Editing a nanobody against an Smr domain-containing protein

The target is an Smr domain-containing protein from a Chloroflexota bacterium: MADLGTPGEPVLDLHGLRVAEAVRRTNGFLFGEQARGTISVRIVTGHGTGAVKEAIRELLRGHPAVASARPALRTDAAMLVLLKPPRAGRRP

The starting nanobody, numbered sequentially like the target: QVQLQESGGGLVQAGGSLRLSCAASGNISSDYPFGWYRQAPGKEREFVAAIYGEDMTYYADSVKGRFTISRDNAKNTVYLQMNSLKPEDTAVYYCASGNNYYWGQGTQVTVSS

Co-folded model of the target and the binder:
């Protein structure tokens, strides 16, 4: 699942989680990585009933930390996410 | 390991243009994220633009509409086209990759009024 050319890219694995937990973890992950100055992340939703996948796509569409997001080309079980920088401009 | 080398900086009059290049060495994919940052004397380094993959981009408000980030994966090179330059754009510009794990040495951009 991880891209070999993206070393150190954080990956959130929601496989096996219920929707409420998946949403909560994704929200915390996005804000946390944004605060650290991370440029991009991946979110793996798995294949289950599709409920987690749909909920995460909805969350990402309007999320204040997200600049852009789209499904990975080879699987729709993962989302590629470009993050906005932290507002204070604090960076490593 | 990935090494980054910036080029294209220089002295330019306000209103002018420059194109910065960031040549990446090493084995990287087309999805590899890159960012441009800048630091003026006495100020903290600030975000300028980022590209993830070939088409996912984001810009700081201060440069939006004037700067364009792009990449040429055949050349392992990321570009920053800077138009309508202002004295406030004067800074050392850094290329970063690997979610800010790899940094170039920087290239100076000076915009005279």
């Amino acid at each position: 699942m991880a891209d070999l050319g993206t070393p150190g890219e954080p990956v959130l694995d929601l496989h096996g989680l219920r929707v409420a937990e998946a949403v909560r973890r994704t929200n915390g992950f996005l804000f946390g990585e944004q605060a650290r100055g991370t440029i991009s992340v991946r979110i793996v939703t798995g294949h289950g009933t599709g409920a987690v996948k749909e909920a995460i796509r909805e969350l990402l569409r309007g999320h204040p930390a997200v600049a852009s997001a789209r499904p990975a080309l080879r699987t729709d079980a993962a989302m590629l996410v470009l993050l906005k920088p932290p507002r204070a401009g604090r960076r490593p | 390991q990935v090494q980054l080398q910036e080029s294209g900086g220089g002295l330019v009059q306000a209103g002018g243009s420059l194109r910065l290049s960031c040549a990446a060495s090493g084995n990287i994919s087309s999805d590899y994220p890159f960012g441009w940052y800048r630091q003026a004397p006495g100020k903290e380094r600030e975000f300028v633009a980022a590209i993830y993959g070939e088409d996912m981009t984001y810009y700081a408000d201060s440069v939006k509409g004037r700067f364009t980030i792009s990449r040429d994966n055949a050349k392992n090179t990321v570009y920053l086209q800077m138009n309508s330059l202002k004295p406030e754009d004067t800074a050392v510009y850094y290329c970063a990759s690997g979610n800010n794990y790899y940094w170039g040495q920087g290239t100076q951009v000076t915009v005279s009024s």

All structures and outcomes here are computed predictions, with no assay behind them.

1. The first step gives the nanobody threonine in place of Tyr32 (CDR1) and aspartate in place of Asn100 (CDR3), and is predicted to be very harmful. In the starting design, the current parent, Tyr32 rests against target Thr6 and Pro7, while Asn100 hydrogen-bonds to the target's Gly37 backbone and touches Ile39. The variant cannot be placed reliably, so the cause is unclear.

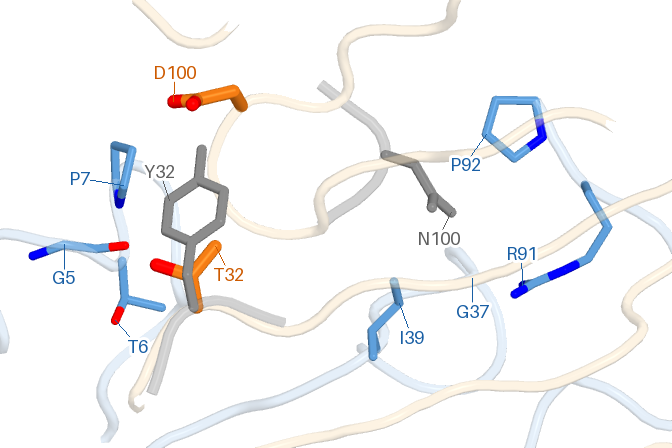
Binder Thr32 and Asp100 overlaid on the parent's pose near target Pro7 and Gly37, with old side chains gray, new ones orange and target residues blue. The close-ups each come from a single predicted structure, whose polar contacts are dashed; the description keeps to bonds found in a majority of the models.

2. Asparagine in place of Gly35 (CDR1) with phenylalanine in place of Gly98 (CDR3) is predicted to impair binding. The glycines only graze target Ile39 and Pro7; their replacements press on Ile39 and Thr6. The nanobody shifts and its Asn100 loses its hydrogen bond, suggesting too much added bulk.

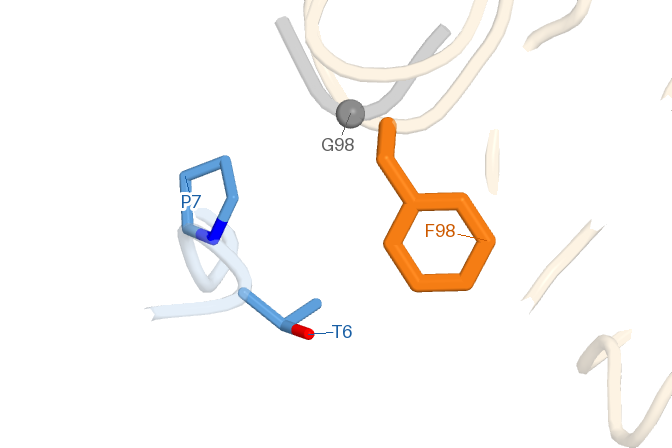
Phenylalanine in place of Gly98, with target Thr6 and Pro7.

3. With asparagine in place of Tyr32 and leucine in place of Tyr52 (CDR2), predicted affinity is higher. Asn32 only brushes target Thr6. Leu52 keeps target Ser40 and Leu82 but gives up Leu80, Val81 and a hydrogen bond to Glu9. Binder Asp55 also loses its salt bridge to target Arg70. These losses do not explain the gain, though leucine may fit this partly nonpolar strand surface better. Both edits enter the parent.

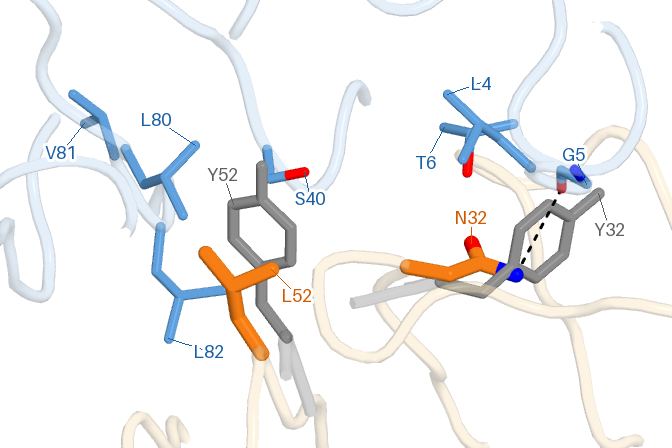
New binder residues Asn32 and Leu52, with target Thr6, Ser40 and Leu82.

4. Valine in place of Ile28 (CDR1) and serine in place of Leu52 are predicted to impair binding severely. Val28 loses a faint contact with target Asp3. Ser52 hardly reaches target Ser40, Leu80 and Leu82, probably being too small and polar to replace leucine. The pose moves, and new salt bridges from binder Glu54 to target Arg42 and Arg70 do not compensate.

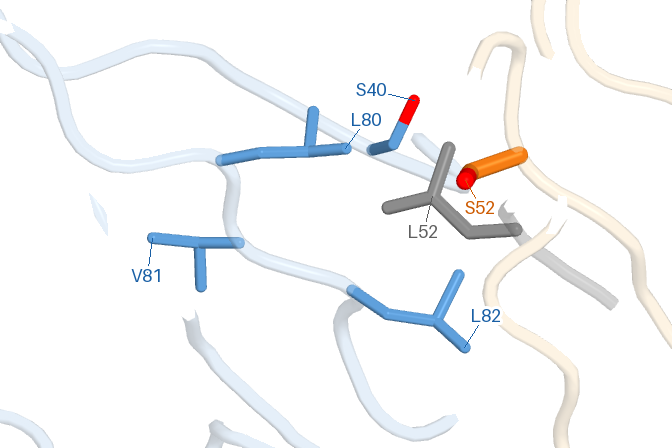
Serine in place of Leu52, with target Ser40, Leu80 and Leu82.

5. Serine in place of Glu54 (CDR2) plus alanine in place of Asn100 is predicted to be harmless, and the parent stays. Neither residue at 54 has a steady partner. Ala100 loses the hydrogen bond to target Gly37, while binder Asp55 regains target Arg70, so that hydrogen bond may be dispensable or offset.

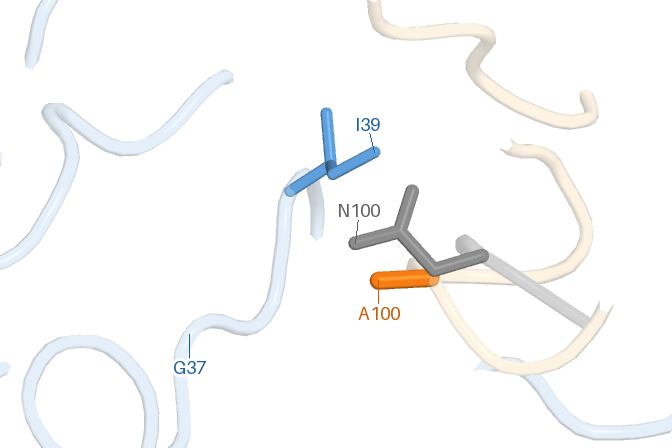
Alanine in place of Asn100, with target Gly37 and Ile39.

6. This step puts tyrosine in place of Gly35 and valine in place of Tyr102 (CDR3), and predicted affinity is much lower. Tyr35 leans on target Ile39, but the nanobody shifts, and both its Val102 and its Tyr101 come away from target Pro7. Crowding at 35 or the loss of ring-against-proline packing could be responsible.

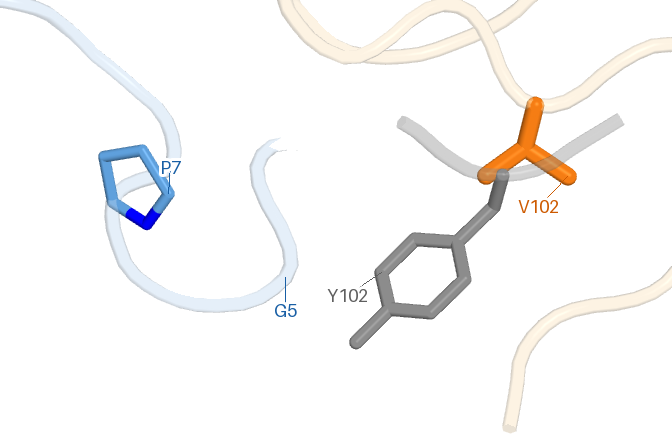
Valine in place of Tyr102, with target Gly5 and Pro7.

7. Valine in place of Ile28, now with isoleucine in place of Leu52, is predicted to be harmless but is not kept. Ile52 holds target Ser40 and Leu82 and adds Leu80. Since step 4 also carries Val28, its drop traces to the serine, which supports a need for nonpolar bulk at 52.

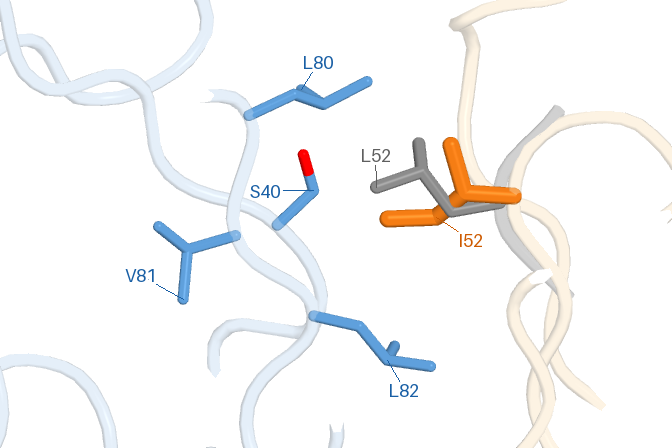
Isoleucine in place of Leu52, with target Ser40, Leu80 and Leu82.

8. Threonine in place of Leu52 and arginine in place of Asn99 (CDR3) are predicted to be very harmful. Asn99 hydrogen-bonds to the target backbone at Ile39 and Ser40. In a shifted pose, Arg99 instead pairs with target Glu33 and lies near the like-charged Arg36. Thr52 makes only glancing contacts, so either edit may contribute.

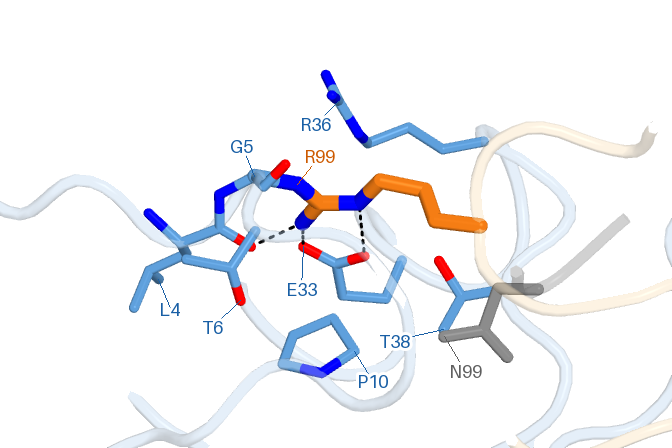
Arginine in place of Asn99, with target Glu33 and Arg36 and the parent overlaid on the new pose.

9. Alanine in place of Asn100 with glutamate in place of Tyr101 (CDR3) leaves predicted affinity about level, and neither is kept. The bond to target Gly37 goes, and packing against target Pro7 gives way to a light touch on Gly8. Neither original side chain appears essential.

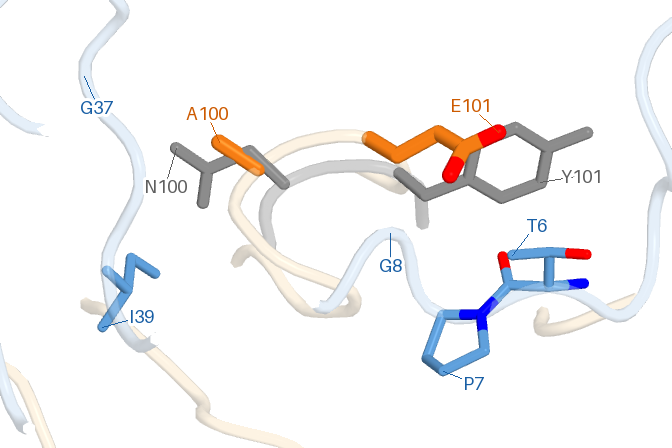
New binder residues Ala100 and Glu101, with target Pro7, Gly8, Gly37 and Ile39.

10. With phenylalanine in place of Met56 (CDR2) and glycine in place of Asn99, predicted affinity is far lower. Met56 lies across target Ser68, Ala69, Arg70 and Leu82. A rigid ring may fit there poorly, and glycine has no side-chain amide to offer the target backbone, but there is no dependable pose to check either idea.

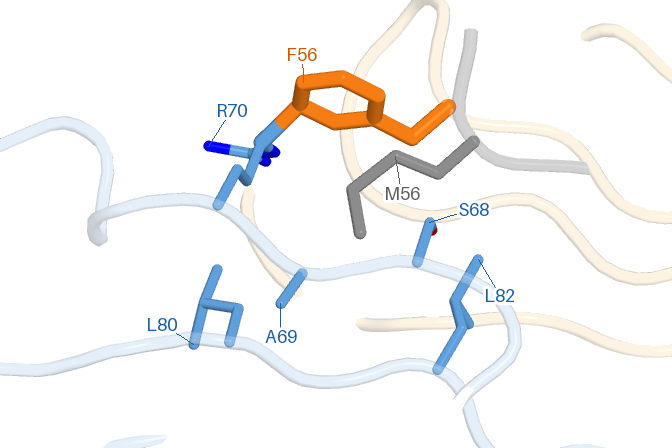
Phenylalanine in place of Met56, with target Ser68, Arg70 and Leu82.

11. Glutamate in place of Gly53 and arginine in place of Met56, both in CDR2, are predicted to impair binding greatly. Gly53 has no steady contact to lose, whereas Arg56 brings charge to a site beside target Arg70. Repulsion is plausible, although the variant's placement is too uncertain to show it.

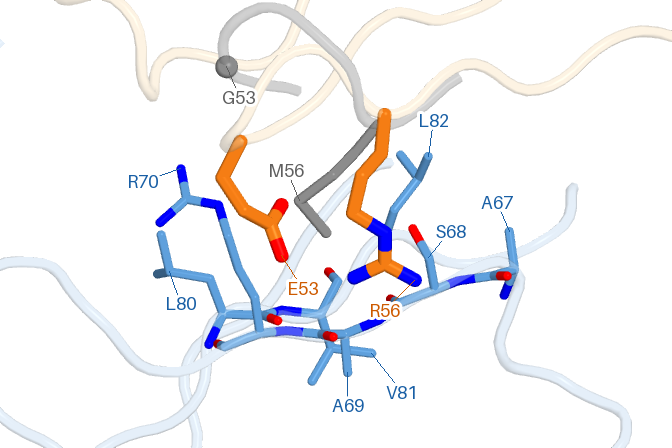
Binder Glu53 and Arg56 overlaid on the parent's pose, with target Arg70 and Leu82.

12. Tyrosine in place of Leu52 with tryptophan in place of Tyr58 (CDR2) is predicted to be very harmful. Tyr58 normally sits on target Ala67, Lys84 and Pro85. Both new rings land on another target patch, Tyr52 by Asn27 and Gly28, and Trp58 around Phe29 and Arg36. Together they may be too large for the original site.

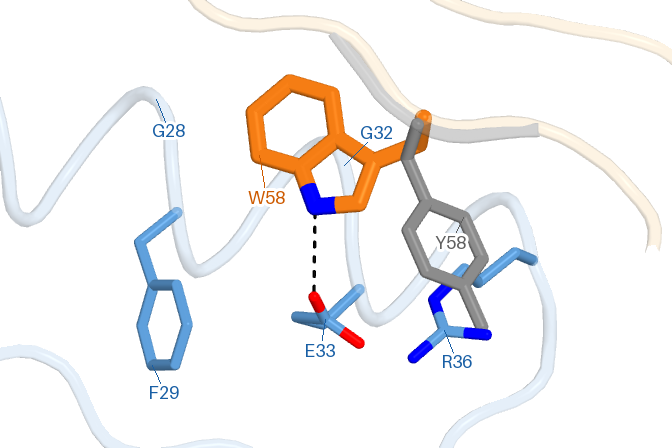
Tryptophan in place of Tyr58, with target Phe29 and Arg36 and the parent overlaid on the new pose.

13. Asparagine in place of Leu52 and isoleucine in place of Tyr101 lower predicted affinity. Ile101 keeps target Pro7, and Asn52 keeps target Ser40 and Leu82, even adding a hydrogen bond to the serine. The contacts do not explain the decline; burying a polar amide may cost more than that bond returns.

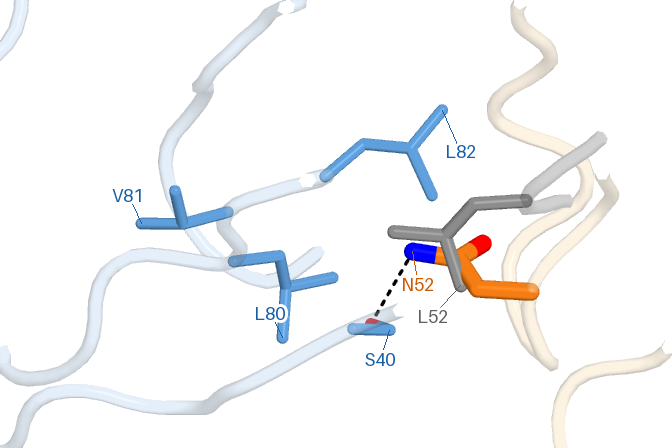
Asparagine in place of Leu52, with target Ser40 and Leu82.

14. Arginine in place of Tyr58 plus lysine in place of Gly98 is predicted to be harmful. Arg58 trades target Ala67 for a hydrogen bond to the Leu83 backbone, and Lys98 forms a salt bridge with target Glu9. Meanwhile binder Phe47 leaves target Pro85, and binder Asn100 leaves Gly37 and Ile39. The long side chains seem to gain polar contacts at the expense of existing ones.

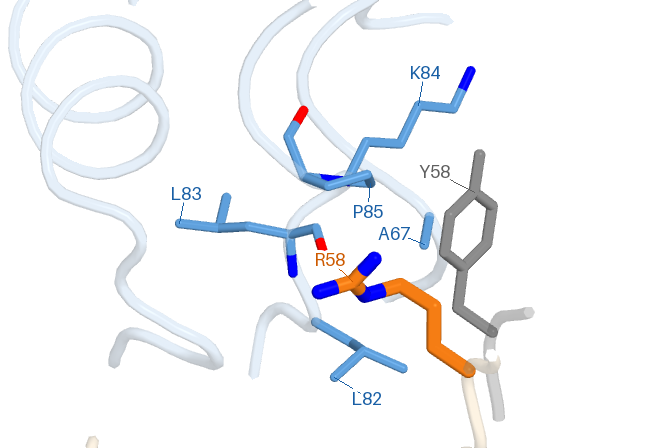
Arginine in place of Tyr58, with target Leu83, Lys84 and Pro85.

15. Phenylalanine in place of Asn99 and tyrosine in place of Asn100 are predicted to impair binding. The asparagines' hydrogen bonds to the target backbone at Gly37, Ile39 and Ser40 vanish, and the rings settle along the target loop from Thr6 to Pro10. That packing is apparently a poor substitute.

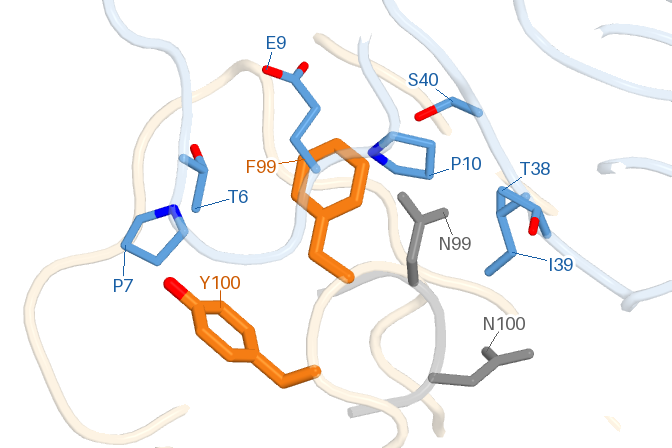
New binder residues Phe99 and Tyr100, with target Pro7, Pro10, Ile39 and Ser40.

16. Leucine in place of Asn27 (CDR1) with serine in place of Gly98 is predicted to be harmless, leaving the parent unchanged. Leu27 drops faint contacts with target Asp3 and Leu4, while Ser98 nestles against target Pro7. A small side chain seems to fit at 98.

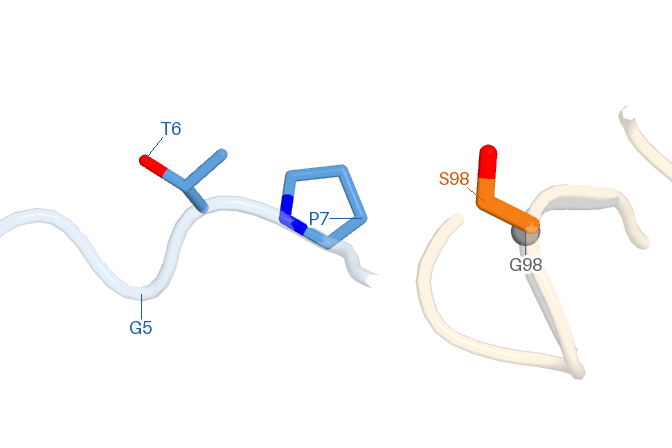
Serine in place of Gly98, with target Thr6 and Pro7.

17. Methionine in place of Thr57 (CDR2), again with serine in place of Gly98, is predicted to be helpful, and both edits join the parent. Like threonine, Met57 only grazes target Leu82, and Ser98 just reaches target Pro7. Binder Asp55 recovers its salt bridge to target Arg70, hinting at an indirect effect on the loop. Step 16 suggests Met57 matters, but its own edit at 27 prevents a clean comparison.

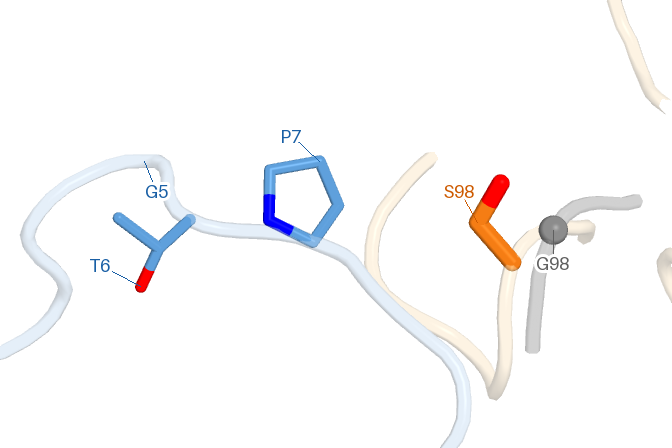
Serine in place of Gly98, with target Gly5, Thr6 and Pro7.

18. With phenylalanine in place of Tyr58 and methionine in place of Tyr101, predicted affinity is essentially unchanged, and neither is carried forward. Phe58 retains target Ala67, Lys84 and Pro85, so the hydroxyl looks unnecessary. Met101 keeps target Pro7 and adds Gly8.

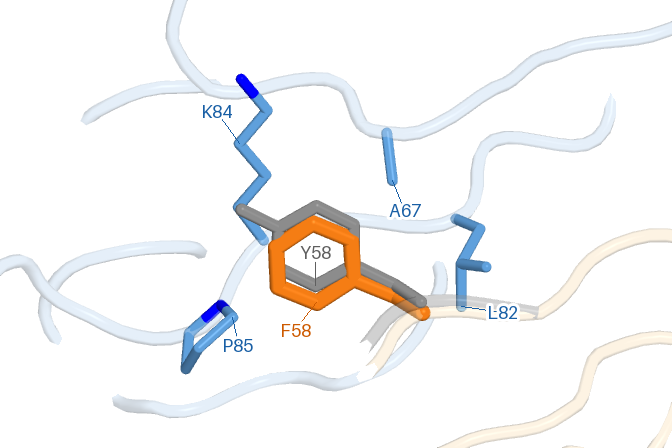
Phenylalanine in place of Tyr58, with target Ala67, Lys84 and Pro85.

19. Tryptophan in place of Met56 and methionine in place of Tyr58 are predicted to impair binding. Trp56 covers more of the target strands and hydrogen-bonds to Ser68, but Met58 loses target Lys84 and Pro85. The nanobody shifts, drawing its Pro33 and Leu52 off target Ser40. Extra bulk at 56 or the missing ring at 58 could be the cause.

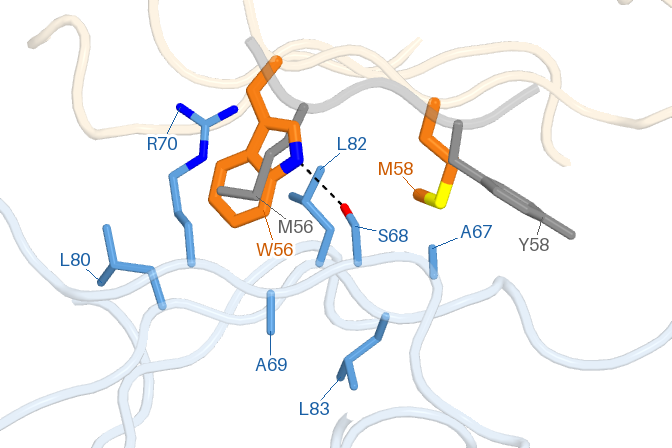
New binder residues Trp56 and Met58, with target Ala67, Ser68 and Leu82.

The best design comes from step 17 and carries Asn32, Leu52, Met57 and Ser98, with a confidently modelled interface and much higher predicted affinity than the start: QVQLQESGGGLVQAGGSLRLSCAASGNISSDNPFGWYRQAPGKEREFVAAILGEDMMYYADSVKGRFTISRDNAKNTVYLQMNSLKPEDTAVYYCASSNNYYWGQGTQVTVSS

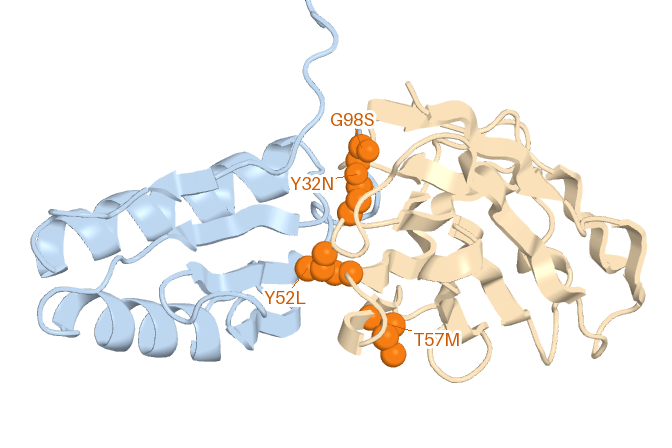
The final complex, with the target pale blue, the binder pale orange and side chains that differ from the start as orange spheres.

Against this target, the predictions favor a CDR2 that packs against the strands and adjoining loop. That means leucine or isoleucine at binder position 52 on target Ser40, Leu80 and Leu82, methionine at 56 across target Ser68 to Arg70, and tyrosine or phenylalanine at 58 against target Lys84 and Pro85. Binder Pro33 and Phe47 add packing, while binder Asp55 and Glu44 pair with target Arg70 and Arg90, though none of these supporting residues is tested by an edit.

In CDR3, the predictions favor glycine or serine at 98, asparagine at 99 to meet the target backbone, and probably Tyr102 on target Pro7. Binder positions 100 and 101 are more forgiving. The clearest thing to avoid is a polar residue at 52. Added bulk at 35, large side chains at 98, and rings or arginine at 56 also look unfavorable, although paired edits blur the blame. New salt bridges and hydrogen bonds do not raise predicted affinity in variants that disturb the existing fit.